The target is a DUF3846 domain-containing protein from Eubacteriales.

Target sequence: MDVLNPYIIRALYVRPGEQPKEEFLNGTEAQMEDLVDGRIASIGVDEGICVIHNAFSDRLNMQENRSIYNETFYGPILVVGFDEFGNIISLSDDNFNYYENLLKL

Starting nanobody sequence: EVQLVESGGGLVQPGRSLTLSCAASGFTISGMNLGWYRQAPGKQRELVAAIKHGYIKYADSVKGRFTISRDNAKNSIYLQMNSLRPEDTALYYCAATEGLYRQSKTYWGQGTQVTVSS

Co-folded model of the target and the binder:
Amino acid sequence: MDVLNPYIIRALYVRPGEQPKEEFLNGTEAQMEDLVDGRIASIGVDEGICVIHNAFSDRLNMQENRSIYNETFYGPILVVGFDEFGNIISLSDDNFNYYENLLKL
Amino acid sequence: EVQLVESGGGLVQPGRSLTLSCAASGFTISGMNLGWYRQAPGKQRELVAAIKHGYIKYADSVKGRFTISRDNAKNSIYLQMNSLRPEDTALYYCAATEGLYRQSKTYWGQGTQVTVSS
Repeated sequence: MDVLNPYIIRALYVRPGEQPKEEFLNGTEAQMEDLVDGRIASIGVDEGICVIHNAFSDRLNMQENRSIYNETFYGPILVVGFDEFGNIISLSDDNFNYYENLLKL
Repeated sequence: EVQLVESGGGLVQPGRSLTLSCAASGFTISGMNLGWYRQAPGKQRELVAAIKHGYIKYADSVKGRFTISRDNAKNSIYLQMNSLRPEDTALYYCAATEGLYRQSKTYWGQGTQVTVSS
């Protein structure tokens, strides 16, 4: 365990064909890579909200998952907040509820 | 050496335009979170415009007047400032942040002065 980074990030985890789930991130890229099945990329979808997804989801022919506004995502995704420097942070309760409802099947 | 260098500031009349440039050296801006910030005397530094995870955000006071952009080939960040007002007077800084976590390093420029006065 990294003693210098005890911070836990509340995220929304969405697999193709499944309902959104609450997920707690430990602040490591390794965990996020495991959750999205590969190398990660991030796309901001709203003020202070980004989606972490597999960087090669199209090349890997991953299953279509969800569209958020004008962005279509493939494979498993994580929805998280980000601060003024772009560091990921927990979703607020309001944003968690909003995106959970938005992304329900 | 890692460096961000702003340019393009100056003294202009209200209603005029300026373009600020920020050249990065010693690192590439591709894939980084980018921003323009400003600080007026006696005030806290504030966000003007940012590209974070590809998402563009503007301060309410500059929406519709300012445009942030990047040119990865020139390793540069720009701020187009139209319809300038006296309250836009400030020292303008560019910034670049790598990574996803609070421990990510942020690189700051030294700033370029913009003064809007009759």

All structures and binding outcomes described here are computed predictions, not measurements.

Trial 1 makes the mutations Y55H and L100V in the starting nanobody, the first parent sequence. Binder Y55 (CDR2) lies along target G44 to E47, hydrogen-bonding to D46 and the E47 backbone. Binder L100 (CDR3) rests on target I40 and pairs its backbone with that of I88. Together, the mutations produce a predicted loss in binding. The variant cannot be placed reliably, so contacts offer no explanation. Only improvements are carried forward, and the parent sequence stays.

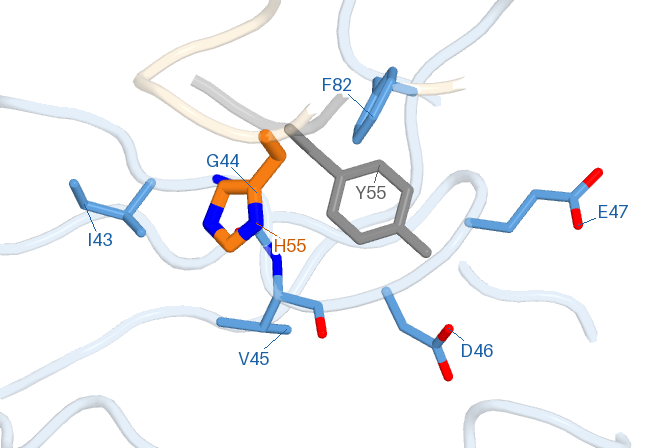
Y55H overlaid on the parent pose near target G44 to E47, with the old side chain gray, the new one orange and target residues blue. Throughout, dashed lines are the polar contacts of just the one model drawn; the description keeps to bonds found in a majority of the models.

Trial 2 pairs T97S with L100G in CDR3, where T97 grazes target F85 and N87 and L100 meets I40. The pair is expected to weaken the complex. No dependable binding mode emerges, but glycine may cost both nonpolar contact and loop rigidity.

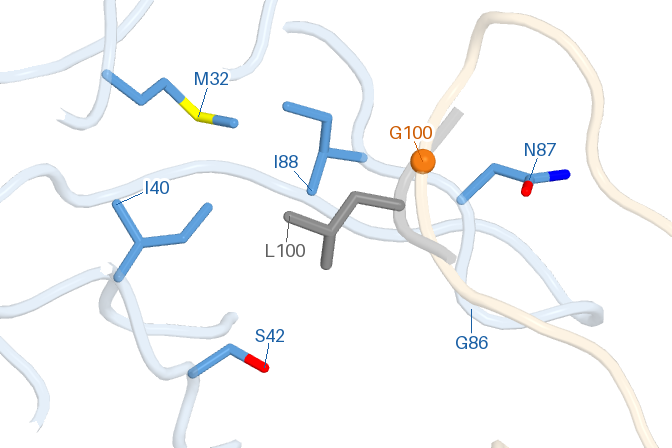
L100G overlaid on the parent pose, near target M32, I40 and I88.

Trial 3 places charges, Y55R and L100E, at the positions contacting target D46 and I40, respectively. The combination is predicted to weaken binding. Its geometry is uncertain; arginine might suit the acidic D46 and E47, but glutamate is probably a poor partner for the nonpolar I40.

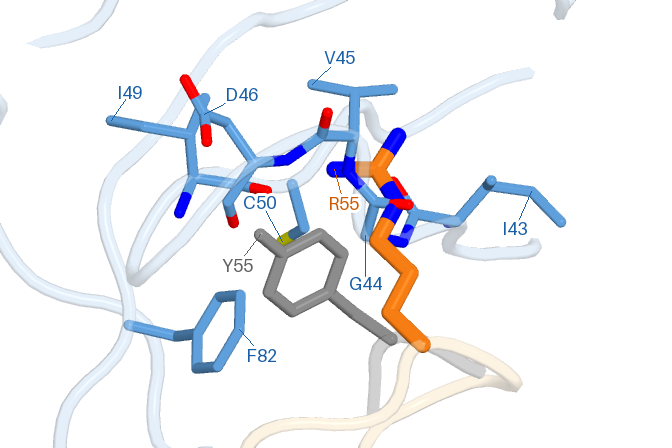
Y55R overlaid on the parent pose, near target G44, V45 and D46.

Trial 4 combines H53F with L100G, which removes the side chain resting on target I40. Binder H53 (CDR2) nestles among target I43, C50 and F82 and hydrogen-bonds to S42 and the backbones of G44 and G86. This binder is modelled to engage the target less tightly than the parent sequence does. With no reliable structure, the loss cannot be traced to either site.

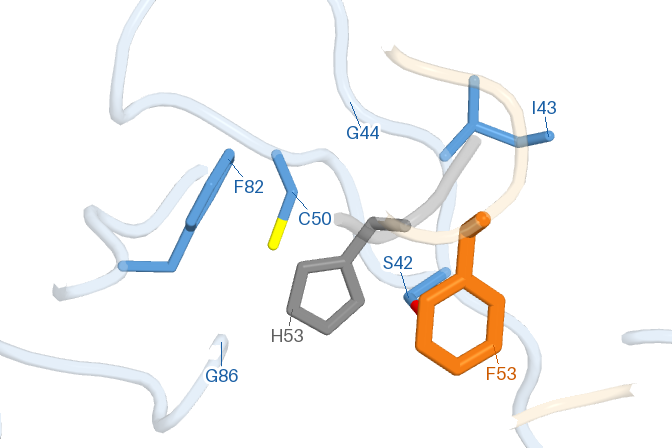
H53F overlaid on the parent pose, among target S42, C50, F82 and G86.

Trial 5 introduces Y55L and R102K. Binder Y55 covers target G44 to E47, while R102 (CDR3) only brushes target L4, N5 and N87. The predicted interaction gains strength, and this variant becomes the parent sequence. L55 sits against target G44 without the tyrosine's hydrogen bonds, and K102 settles against N87. Those bonds thus appear dispensable, and leucine may fit well over the small glycine, although either mutation could supply the gain.

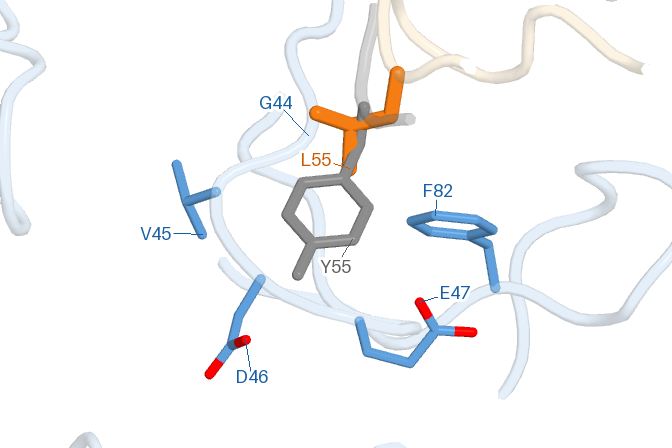
Y55L beside target G44, V45, D46 and E47.

Trial 6 tests Y101F with the reversion K102R. Binder Y101 (CDR3) contacts target I9, G27, T28, M32 and I88, and K102 contacts N87. Introduced into the parent sequence, they produce essentially no change in predicted binding and are not kept. F101 retains the ring's contacts and adds target E29, R102 only skims N87, and binder L100 loses touch with M32. Unless opposing effects cancel, neither the hydroxyl nor the choice of basic residue matters much.

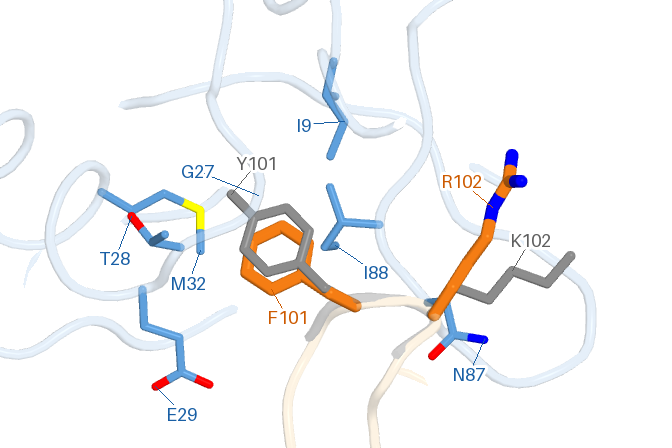
Y101F and K102R with target I9, E29, M32, N87 and I88.

Trial 7 makes G99W and K102G. Binder G99 (CDR3) lightly touches target E29, and K102 leans on N87. These mutations are expected to weaken the complex greatly. No credible arrangement is found; tryptophan may crowd the loop, while the new glycine may loosen it.

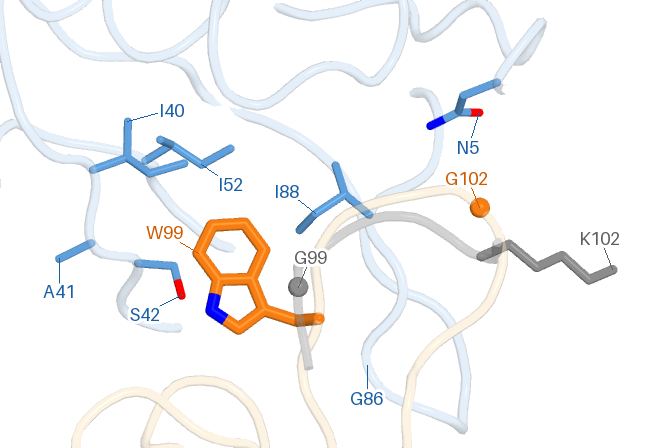
G99W and K102G with target N5, I40, S42 and I88.

Trial 8 joins Y101F to Q103D. Binder Y101 occupies the patch around target M32, while Q103 (CDR3) contacts target Y7 and hydrogen-bonds to the G27 backbone. Binding is predicted to stay about the same, so the parent sequence stands. F101 again adds target E29, D103 makes no persistent contact, and binder K52 loses its packing against E84. The glutamine's contacts seem to contribute little.

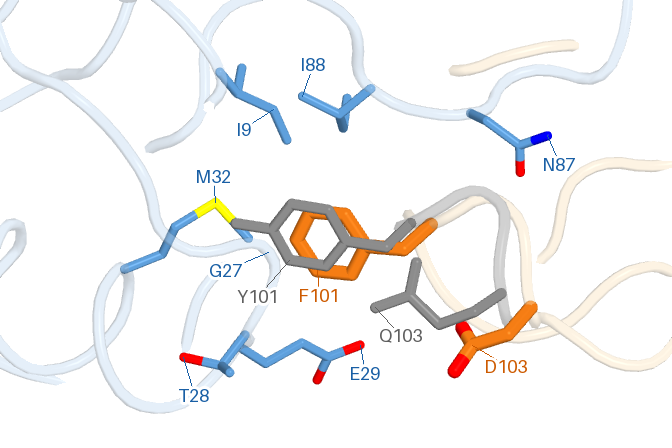
Y101F and Q103D with target G27, T28, E29 and M32.

Trial 9 combines L55T, at the leucine covering target G44, with Y101F, at the ring beside target M32 and I88. The resulting binder is predicted to hold the target less tightly than the parent sequence does. T55 scarcely reaches G44, whereas F101 makes the same contacts as before. Because Y101F appears in two neutral variants, the shorter, more polar threonine is the likelier cause.

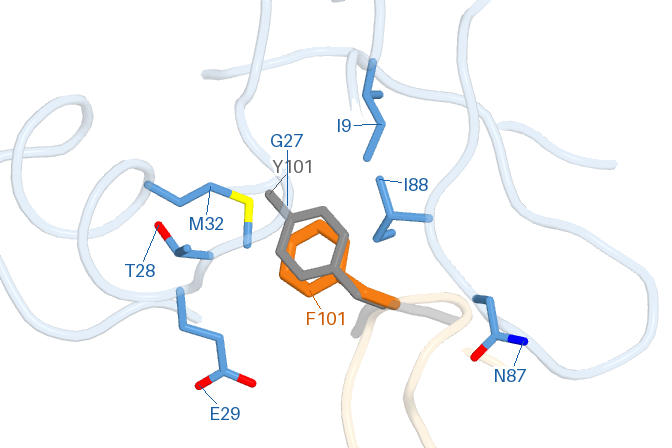
Y101F among target I9, E29, M32 and I88.

Trial 10 introduces L55V and G99L, replacing residues that lie against target G44 and graze E29, respectively. The modelled interaction loses much of its strength. The binding mode is unresolved, but valine may fall short of G44, and the loop may not accommodate a side chain at binder position 99.

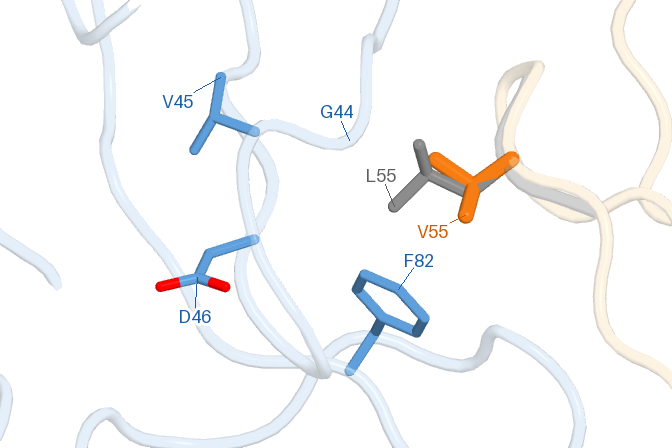
L55V overlaid on the parent pose, near target G44, D46 and F82.

Trial 11 makes K52S and L55R in CDR2. Binder K52 lies against target F82, E84, F85 and G86 and hydrogen-bonds to the E84 backbone, while L55 covers G44. The mutations produce a large predicted loss in binding. No trustworthy contacts can be read. Serine is plausibly too short to reach the target's phenylalanines, and arginine may be a poor substitute for the compact leucine.

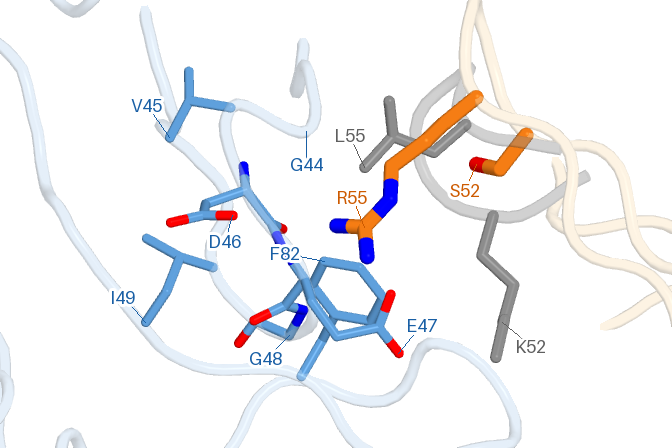
K52S and L55R overlaid on the parent pose, near target G44, D46, E47 and F82.

Trial 12 pairs H53F with G99S. Binder H53 hydrogen-bonds to target S42 and the G86 backbone, and G99 just reaches E29. The pair is expected to weaken the complex severely. The variant has no well-defined placement. Phenylalanine cannot form the histidine ring's hydrogen bonds, and even serine might disturb a loop shape that depends on glycine.

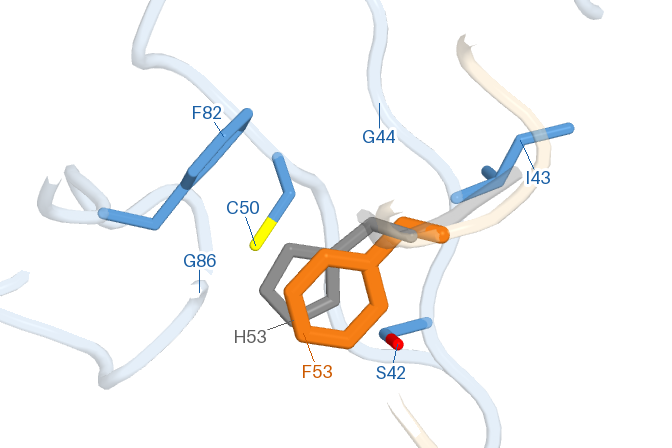
H53F overlaid on the parent pose, beside target S42, I43, F82 and G86.

Trial 13 tests L55N and Q103L, altering the binder's contacts with target G44 and with Y7 and G27, respectively. Binding is predicted to fall sharply. The new contacts are unknown, but the tolerance of Q103D in trial 8 casts more suspicion on the polar asparagine, without clearing L103.

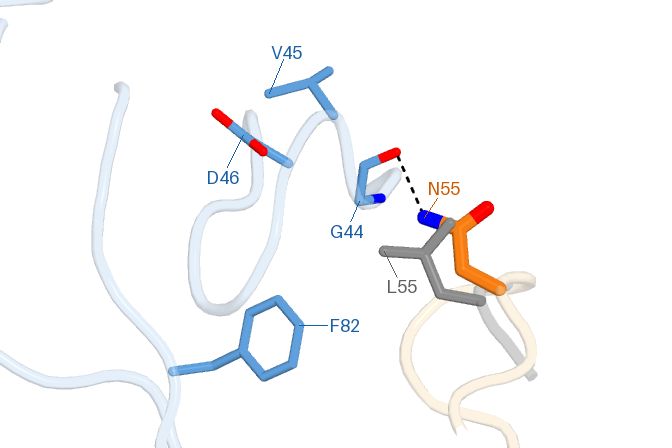
L55N with target G44, V45, D46 and F82.

Trial 14 combines L100G and Q103D. Binder L100 now contacts target M32 and makes backbone hydrogen bonds to E29 and I88, while Q103 meets Y7 and G27. This binder is modelled to engage the target far less tightly than the parent sequence does. It adopts no convincing pose. Since Q103D is tolerated in trial 8, removal of the leucine probably dominates.

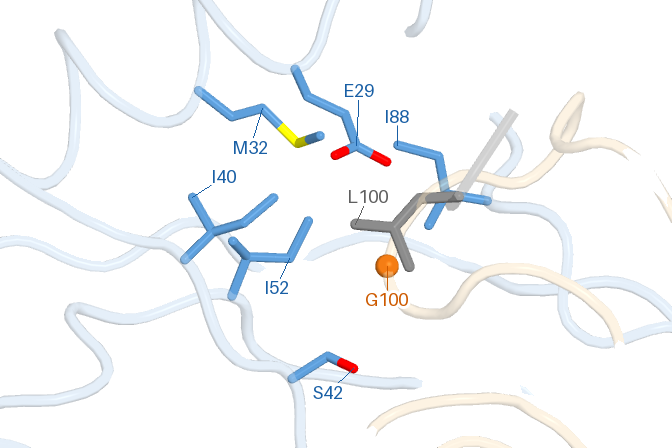
L100G overlaid on the parent pose, near target E29, M32, I40 and I88.

Trial 15 introduces K52L and Y101F. Binder K52 spans target F82 and E84 to G86, and Y101 sits by target I9, M32 and I88. The predicted interaction gains greatly in strength, and this variant becomes the parent sequence. L52 keeps the lysine's packing partners without its hydrogen bond, F101 adds target E29, and binder K57 loses its salt bridge to E47. As no earlier Y101F variant improves, K52L is the likelier source, though it is not tested alone. Leucine may cover the two target phenylalanines without the cost of burying a charge.

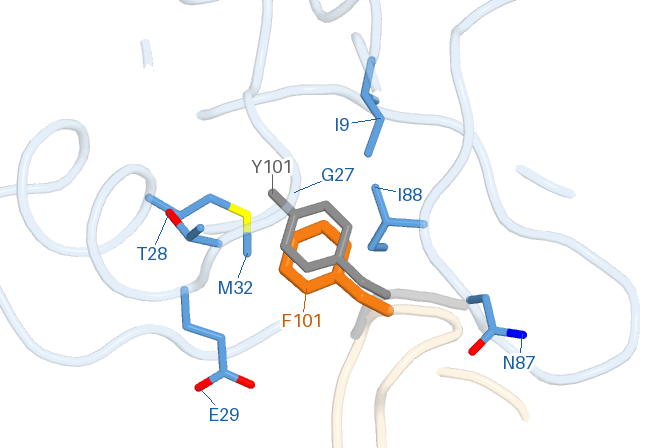
Y101F with target I9, G27, T28, E29, M32 and I88.

Trial 16 makes G99S and L100N. Binder G99 brushes target E29, and L100 contacts both M32 and I40 while pairing with the I88 backbone. In the new parent sequence, these mutations produce a large loss in computed binding. The complex is poorly defined, but asparagine seems ill suited to this nonpolar patch, and losing glycine may add strain.

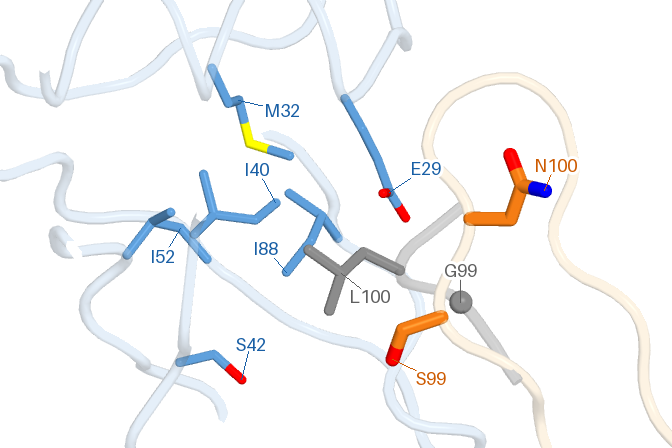
L100N and G99S overlaid on the parent pose, near target E29, M32, I40 and I88.

Trial 17 tests N33D in CDR1 and K57R in CDR2. Both original residues make only glancing contact, N33 with target F85 and G86, and K57 with E47. The mutations are expected to weaken the complex. D33 keeps the same light contacts, R57 shifts to graze target D83 and E84, and binder K102 loses its packing against N87. These small changes explain little, though the acidic target loop may repel the added aspartate.

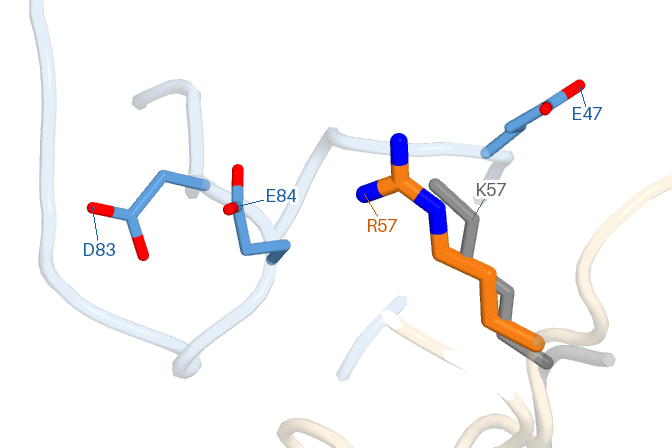
K57R with target E47, D83 and E84.

Trial 18 combines H53F and L100R. Binder H53 hydrogen-bonds to target S42 and the G86 backbone, and L100 rests on M32 and I40. The pair is predicted to weaken binding greatly. F53 preserves the packing and the backbone bond to target G44 but loses the bonds to S42 and G86. R100 still meets target I40 and forms a salt bridge with E29, yet no longer pairs with I88. Binder L52 and F101 also lose contact with target F85 and I88, respectively. The salt bridge apparently cannot repay these losses.

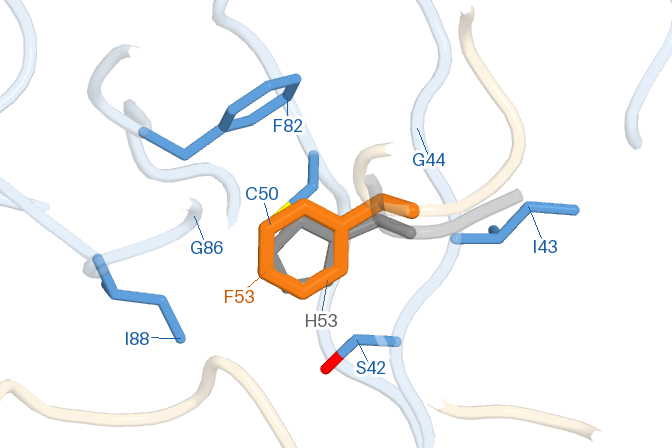
H53F among target S42, G44, C50, F82 and G86.

The best design is that of trial 15, carrying K52L, Y55L, Y101F and R102K. It is predicted to bind far better than the starting nanobody, with moderate confidence in the modelled interface.

Final sequence: EVQLVESGGGLVQPGRSLTLSCAASGFTISGMNLGWYRQAPGKQRELVAAILHGLIKYADSVKGRFTISRDNAKNSIYLQMNSLRPEDTALYYCAATEGLFKQSKTYWGQGTQVTVSS

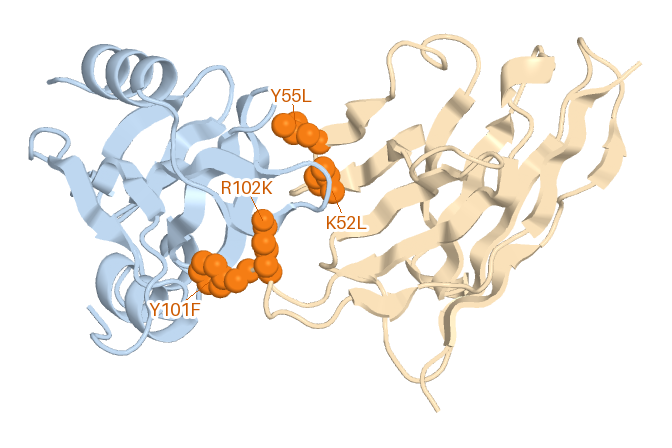
The whole final complex, with the target pale blue, the binder pale orange and side chains that differ from the start as orange spheres.

The predictions favor a binder that covers this target's nonpolar patches and hydrogen-bonds to its backbone, although paired mutations make each preference an inference. In CDR2, they favor leucine at 52 against target F82 and F85, histidine at 53 for packing combined with bonds to S42 and G86, and leucine at 55 over G44. In CDR3, they favor glycine at 99, leucine at 100 against target M32 and I40 with its backbone paired to I88, and an aromatic ring at 101 beside I9 and M32. Binder positions 102 and 103 appear more permissive. Framework Y37 and W108, which are never varied, also contact target F85.

The predictions argue against adding a side chain at binder position 99, placing shorter, polar or charged residues at 55 or 100, and giving up the ring hydrogen bonds at 53. Despite the target's many acidic residues, they favor well-fitted nonpolar contact over added positive charge.